# Redesigning a minibinder against an anti-sigma factor antagonist

The target was an anti-sigma factor antagonist from Streptomycetaceae.

Target sequence: MARATVFALRGELDHHSAVQLAEAADAALAGPRLQPLLVIDCADLDFCDSTGISTLVTIHQRLSARGGVLRLAAVPGSVARVFGLTGLDQAIGVFATAQRALADTLHPPTGDIPSSAPAARERQVEGR

Starting binder: MKKKYRKVAKKKIDGKYYIYIFFEDDKGRKLEILIMSDDDYDFEIDEEIDEEILKAIEEAIKN

In silico complex, binder last:
């Protein structure tokens, strides 16, 4: 079903742990996909420092070099702020939830599902 | 060597692969990564899958 690889993170992404994420992403890059899509879900991430952010940027650069894409979901406010200030959110898609990041992946403009905004529709379903 | 702890487990459920990476440094700081994919990635895994790892995978599937 899913065409993307999802990394759900929990705990702390920092100087001591960032290599674990980098190595996991390397394994996905070594996989068989010609255009890998990676969603990193940060909903349960308690902490992310500048090393964590640099690691995310490096993963983005490596995916892009292969024609792949990195998307981020539910990033901590500090990460979102850095991305906004540096313009990285122009290059790396940031989504409120992993489901939304996956929905955009699963619904490139194709014939299977005609719209890419299902979450907005759910709040309108009752005529509110 | 300073004590670091890392465990990797993999499970295939309904055609999807779930790879769980647990890391704890020498000060008790933790990072957990649950990888969910249609593709099988070549991780060196621990043969032991303890109940905590299975529980983490099952909770991720539920959500």
């Amino acid at each position: 079903m899913a065409r993307a690889t999802v990394f759900a993170l929990r705990g702390e992404l920092d100087h001591h742990s960032a290599v674990q994420l980098a190595e996991a992403a390397d394994a996905a890059l070594a996989g068989p996909r010609l255009q890998p899509l990676l969603v990193i879900d940060c909903a349960d991430l308690d902490f992310c420092d500048s090393t964590g952010i640099s690691t995310l940027v490096t993963i983005h650069q490596r995916l892009s070099a292969r024609g792949g894409v990195l998307r981020l979901a539910a990033v901590p406010g500090s990460v979102a702020r850095v991305f906004g200030l540096t313009g990285l959110d122009q290059a790396i898609g940031v989504f409120a939830t992993a489901q939304r990041a996956l929905a955009d992946t699963l619904h490139p403009p194709t014939g299977d599902i005609p719209s890419s905004a299902p979450a907005a529709r759910e709040r309108q379903v009752e005529g509110r | 060597m300073k004590k670091k702890y890392r465990k990797v487990a993999k499970k295939k459920i309904d055609g999807k692969y779930y790879i769980y990476i647990f890391f704890e440094d020498d000060k008790g700081r933790k990072l957990e990564i649950l990888i969910m994919s249609d593709d099988d990635y070549d991780f060196e895994i621990d043969e032991e899958i303890d109940e905590e790892i299975l529980k983490a995978i099952e909770e991720a599937i539920k959500n």

Structures and outcomes alike were computed, not measured, with each effect drawn from a comparison of predicted interfaces.

## Step 1

D39E + Y41I came out about level with the starting design in the prediction. In the binder loop after strand 3, Y41 had hydrogen-bonded to target T5 and lain against T5, A27, A28 and G31. The smaller isoleucine kept only the alanines. Binder E39 still touched target R33, but without the aspartate's salt bridge. Only a design that came out ahead was carried forward as the parent, so the starting sequence stayed.

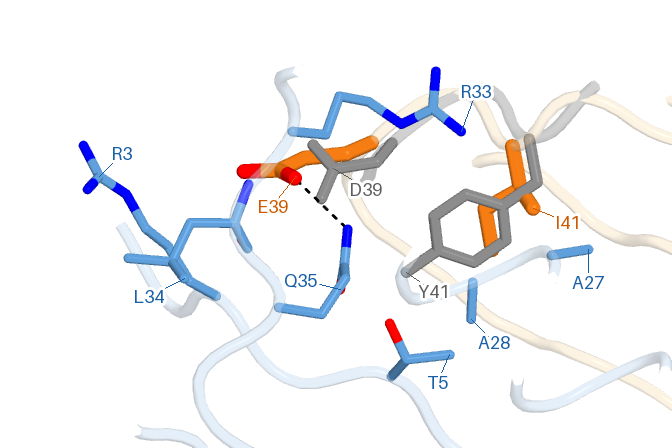
Y41I and D39E, with old side chains in gray, new ones in orange, and target residues including T5, A27, A28 and R33 in blue. Here and below, any dashes link polar atoms that lie close in one sampled model; some don't hold up in repeat predictions, and the text doesn't count them.

## Step 2

R29K + L31F + I33L + S37I fell behind the parent. On binder strand 3, F31 spread from target S17 onto L9, L13, Q20 and L21, while binder L33 let go of target L9 and Q20. Binder K29 traded a hydrogen bond to target H16 for a salt bridge with D14, and binder I37 lacked the hydroxyl that had bonded to target T5. The whole binder shifted, so the phenylalanine's wider reach may have come at the expense of fit elsewhere.

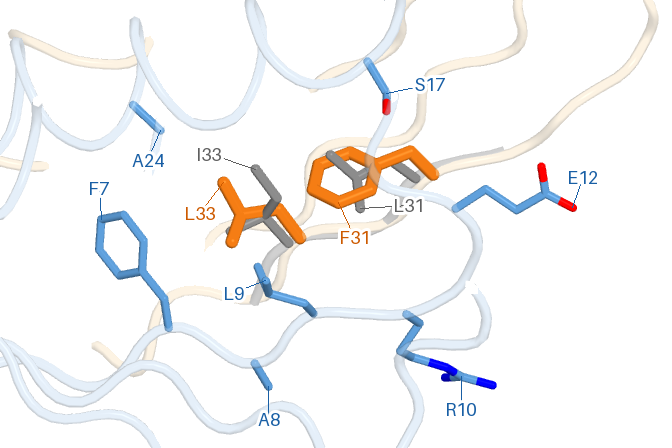
L31F and I33L beside target F7, L9, E12 and S17.

## Step 3

K16I + K30R + D38E + Y41I came out ahead and became the parent. Binder R30 preserved the backbone hydrogen bond to target E12, and binder I41 again settled on target A27 and A28. Binder I16 and E38 had little or no contact, while the unchanged D39 gained a salt bridge with target R3. Since Y41I had also appeared in the level result of step 1, it cannot simply be given the credit.

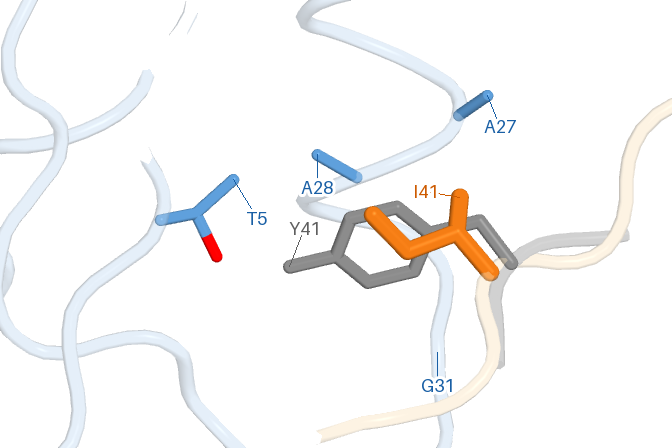
Y41I with target T5, A27, A28 and G31.

## Step 4

The prediction placed R6K + R30M + I33F + E59R behind the new parent. Binder K6 and M30 maintained the hydrogen bonds to target Q20 and E12, respectively. At binder position 33, phenylalanine reached target A24 but left L21, suggesting that a flat ring suited this hydrophobic patch less well than branched isoleucine. Reversing the charge at binder position 59 also removed a faint contact with target R10.

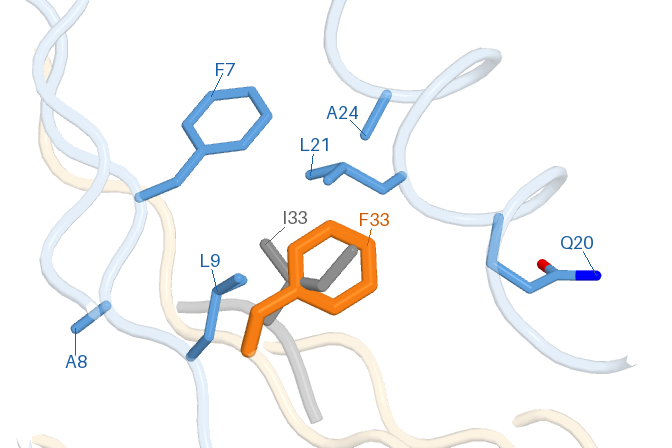
I33F among target F7, L9, Q20, L21 and A24.

## Step 5

E32S + D39P + I41V + E59I also finished behind. Binder S32 held the backbone bond to target R10 but no longer rested against that arginine. Proline at binder position 39 gave up the salt bridge to target R3, whereas binder V41 covered the same alanines as isoleucine had. Removing acidic groups near target arginines was a plausible cost.

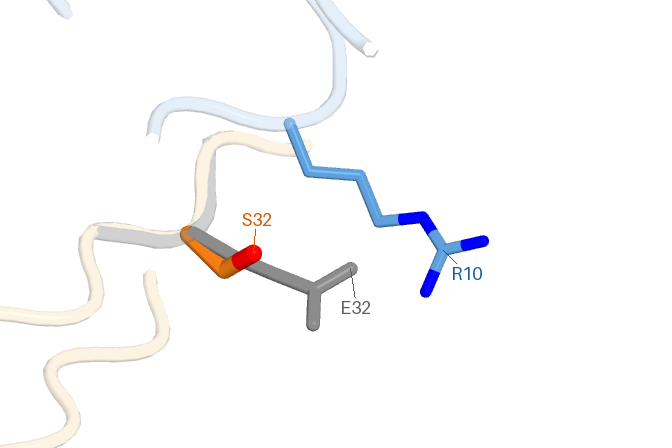
E32S next to target R10.

## Step 6

With I21A + F23L + L31I + I33L, the design came out behind. Binder L23 lost the aromatic ring's contact with target H16, and binder L33 lost target Q20. Binder A21 and I31 both picked up that glutamine, with I31 also reaching target E12 and L13. Every replacement was still nonpolar, which suggests that shape mattered here as well as hydrophobicity.

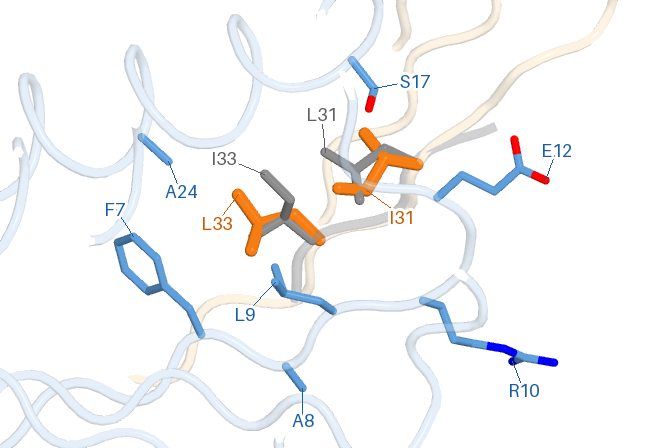
I33L and L31I near target F7, L9, E12 and S17.

## Step 7

L31D + E38Y + F43L landed far behind the parent. Binder D31 hydrogen-bonded to the backbone of target E12, while binder R30 lost its own backbone bond to that residue. The carboxylate may have competed with the pairing between binder and target. In the binder loop, Y38 leaned on target R3 as binder D39 lost its salt bridge there, and binder L43 kept target A27 but not A24.

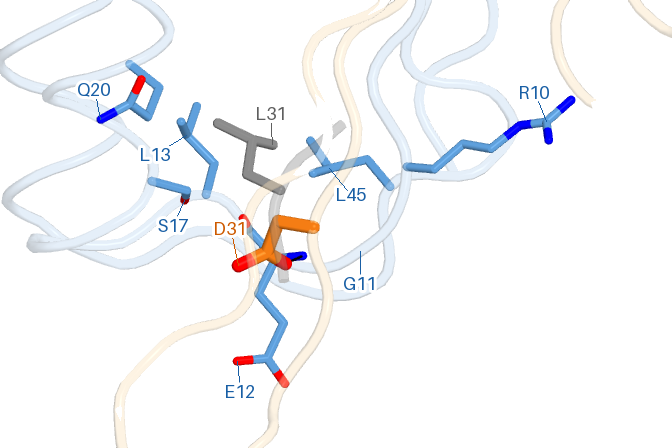
L31D with target G11, E12, L13 and S17.

## Step 8

R29E + L31R + E38R + F43M trailed the parent in the prediction. Binder R31 left target S17 for a salt bridge with D14, binder E29 lost target H16, and binder M43 lost target A27. The backbone bonds from binder R30 and E32 to target E12 and R10 disappeared too. The new charge pair apparently could not make up for a loosened strand.

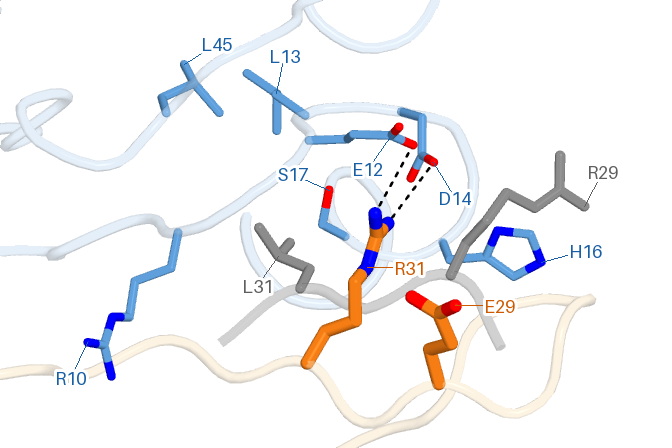
L31R and R29E alongside target E12, D14, H16 and S17.

## Step 9

I35D + E38Y + E59Y came out far behind. The binder could not be placed reliably on the target, leaving no new contacts to interpret. In the parent, binder I35 had rested on target F7, whereas binder E38 and E59 only grazed the surface. Putting a charge against that aromatic ring was the likeliest culprit, although it was not tested alone.

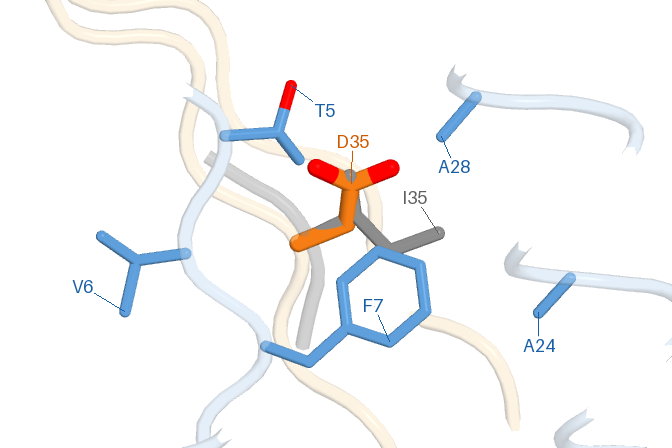
I35D with target T5, F7, A24 and A28.

## Step 10

R30L + L31F + E32P + L34I left the design far behind. Proline has no backbone NH to donate, and binder P32 lost the backbone bond to target R10, while binder L30 lost the one to target E12. Binder I34 stayed paired with target A8. As in step 2, binder F31 touched more of the target, here probably outweighed by the broken pairing.

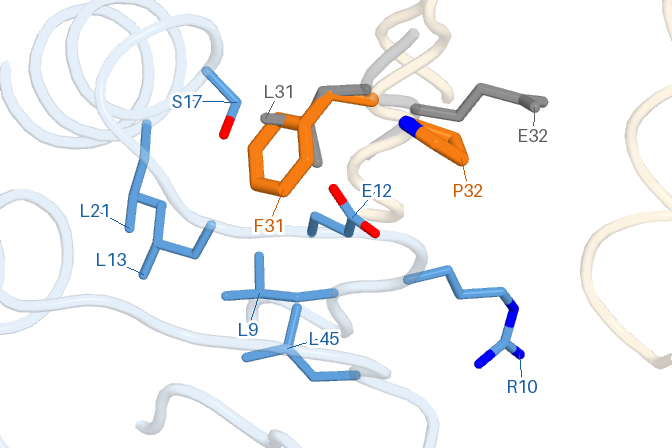
L31F and E32P near target L9, R10, E12 and S17, with the old binder laid onto the new pose.

## Step 11

The prediction put F23H + L31Q + E32R + D39I far behind as well. Binder H23 retained target Q20 but not H16 or S17, and although binder Q31 still met target S17, the neighbouring backbone bond to target E12 was gone. Binder R32 placed a positive charge near target R10, and binder I39 could not form a salt bridge with target R3. Both nonpolar packing and charge matching probably suffered.

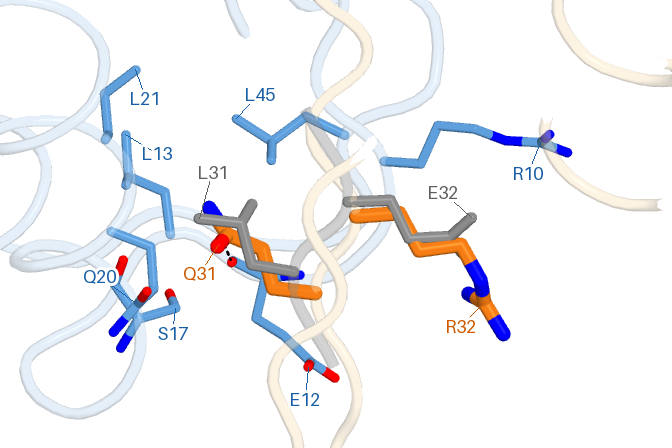
L31Q and E32R beside target R10, E12 and S17.

## Step 12

L34W + I35W + D39W came out behind. Each tryptophan found a surface: binder W34 lay on target A8, binder W35 extended from target F7 to T5 and A24, and binder W39 met target P32 and R33 instead of R3. However, binder M36 lost its backbone bond to target V6, and binder S37 its hydrogen bond to target T5. The bulky rings may have pried this end of the strand away.

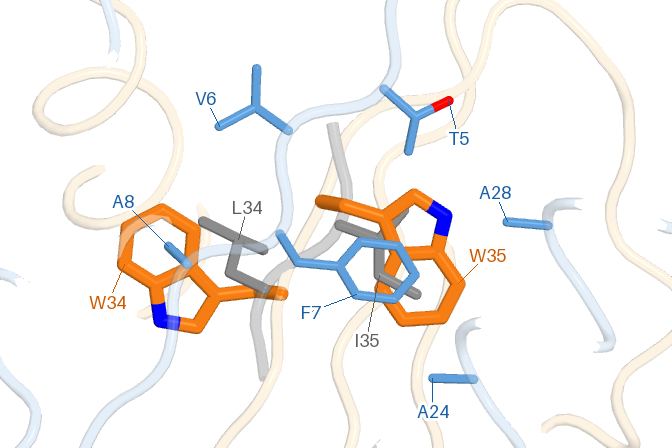
I35W and L34W against target T5, V6, F7 and A8.

## Step 13

F23E + E32P + M36A dropped far behind the parent. Binder E23 stayed with target Q20 but abandoned H16 and S17, and binder R29 also lost that histidine. Binder A36 kept only its backbone bond to target V6. This time binder P32 retained a backbone bond to target R10, so lost pairing cannot explain both proline results. Disruption around target H16 may have contributed.

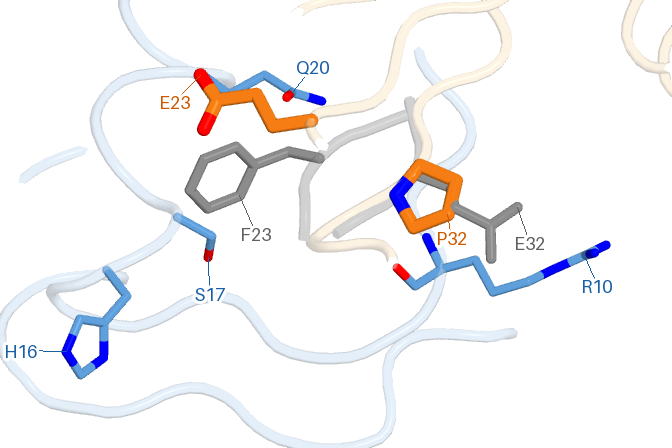
E32P and F23E with target R10, H16, S17 and Q20.

## Step 14

L31K + L34F ended far behind in the prediction. Like arginine in step 8, lysine at binder position 31 left target S17 and formed a salt bridge with D14. Again, binder R30 lost its backbone bond to target E12, and binder R29 came off target H16. Binder F34 remained bonded to target A8 and added packing there, making the lysine the stronger suspect.

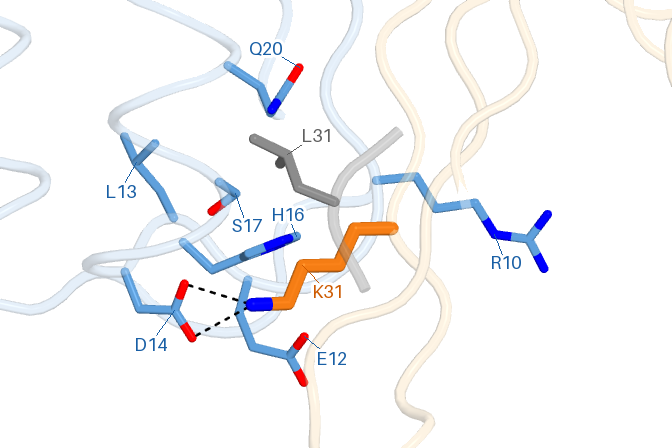
L31K among target E12, D14, H16 and S17.

## Step 15

M36E + D40E + I57F moved ahead, and all three changes were carried forward. Binder E36 kept the backbone bond to target V6 without methionine's packing, and binder S37 slipped from target T5. Binder positions 40 and 57 had no consistent contact with the target before or after. The contacts do not explain this gain.

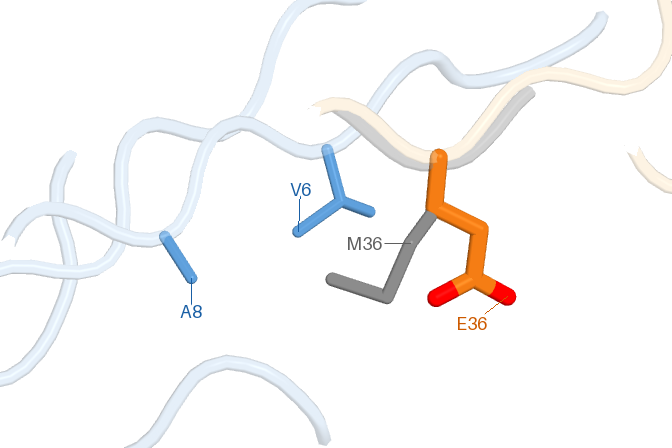
M36E beside target V6 and A8.

## Step 16

Against the updated parent, D26Q + L34I + E38Q came out behind. Binder I34 added packing against target A8 and R10, while binder position 26 remained off the interface. In this parent, binder E38 had formed a salt bridge with target R3, which neutral glutamine could not sustain. That loss may have outweighed the extra packing.

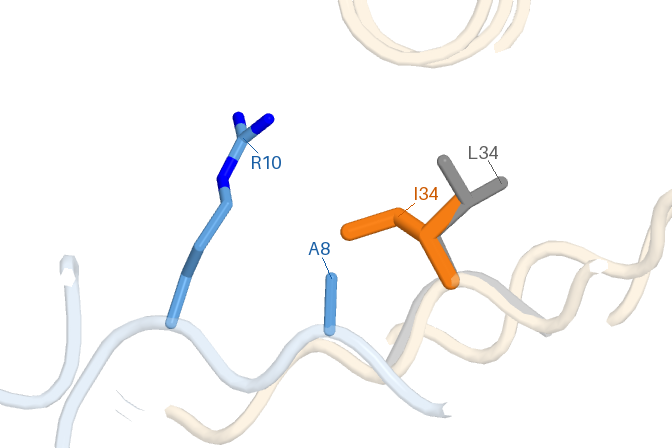
L34I with target A8 and R10.

## Step 17

E32F + E36D + D39E finished behind the parent. Binder F32 and D36 preserved their backbone bonds and lay against target R10 and V6, respectively. Binder E39 kept a salt bridge to target R33 but lost the one to R3. With the pairing intact, removing the negative charge beside target R10 was one possible cause, consistent with every other replacement of binder E32.

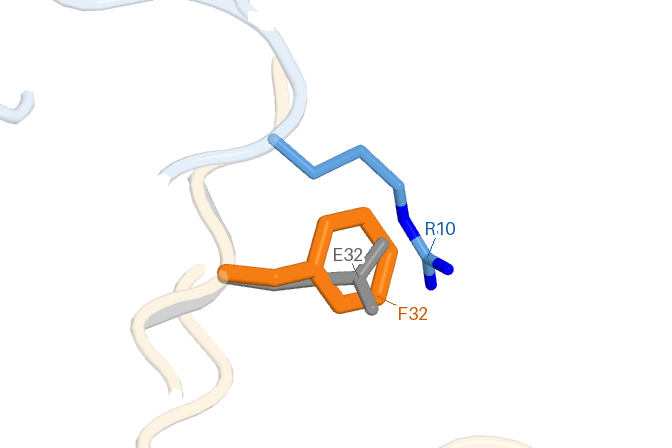
E32F next to target R10.

## Step 18

I21Q + D25G + I41K came out far behind. Binder G25 lost target H16, and relief from the like charge of target D14 did not rescue the design. Binder K41 hydrogen-bonded to target T5 but left A27, while binder Q21 remained marginal to the interface. Glycine may have loosened binder strand 2, and lysine may have been a poor match for the target's alanine patch.

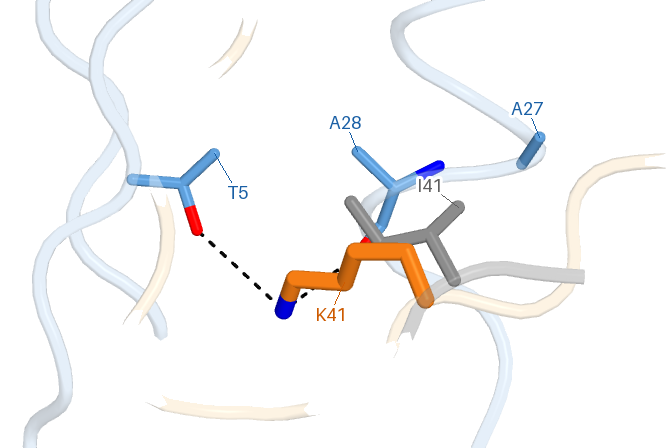
I41K near target T5, A27 and A28.

## Step 19

S37D + D39E came out ahead in the prediction and was kept. Binder S37 had only brushed target T5 in the parent, whereas the aspartate sat against it, hydrogen-bonded to it and formed a salt bridge with target R33. Binder E39 still touched that arginine but lost the salt bridges of D39. Because D39E had appeared in level and trailing designs, S37D was the likelier contributor, though it was never isolated.

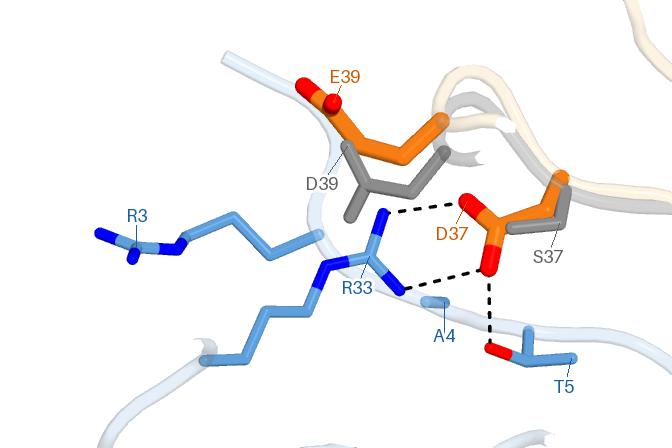
S37D and D39E with target R3, A4, T5 and R33.

## The resulting design

Step 19 gave the best design overall, far ahead of the start in the prediction. It carried K16I + K30R + M36E + S37D + D38E + D39E + D40E + Y41I + I57F.

Final binder: MKKKYRKVAKKKIDGIYYIYIFFEDDKGRRLEILIEDEEEIDFEIDEEIDEEILKAFEEAIKN

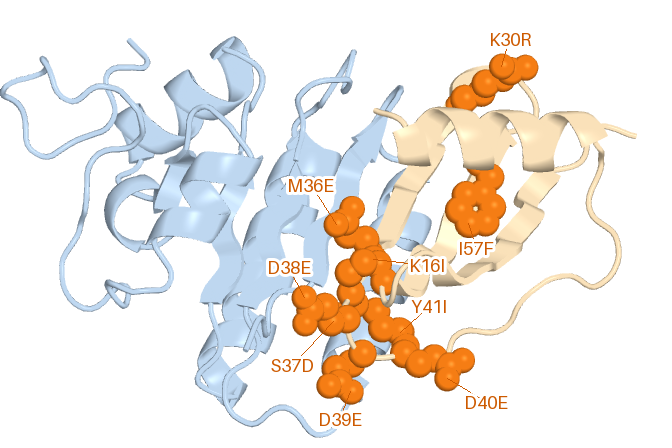
The final complex, with the target in pale blue, the binder in pale orange and side chains that differ from the start as orange spheres.

## What this target wants from a binder

The predictions favored an unbroken strand pairing, with binder positions 30, 32, 34 and 36 bonded through the backbone to target E12, R10, A8 and V6. Between them, they favored medium-sized hydrophobic side chains: binder L31 on target S17, binder I33 on target F7, L9, Q20 and L21, and binder I35 on target F7.

Around that strand, the preferred designs kept aromatic F23, along with D25 and R29, against target H16, and binder R6 bonded to target Q20. Nonpolar binder I41 and F43 covered target A24, A27 and A28. Acidic side chains appeared to suit the target's arginines, with binder E32 near target R10 and binder D37 and E39 near target R33.

Since changes always came in groups, these preferences remain inferences. The predictions argued against polar or charged residues at binder positions 31 and 35, proline or clustered tryptophans in the pairing strand, and replacing binder F23, L31, E32 or I33. Above all, they disfavored new side-chain contacts gained at the cost of backbone pairing.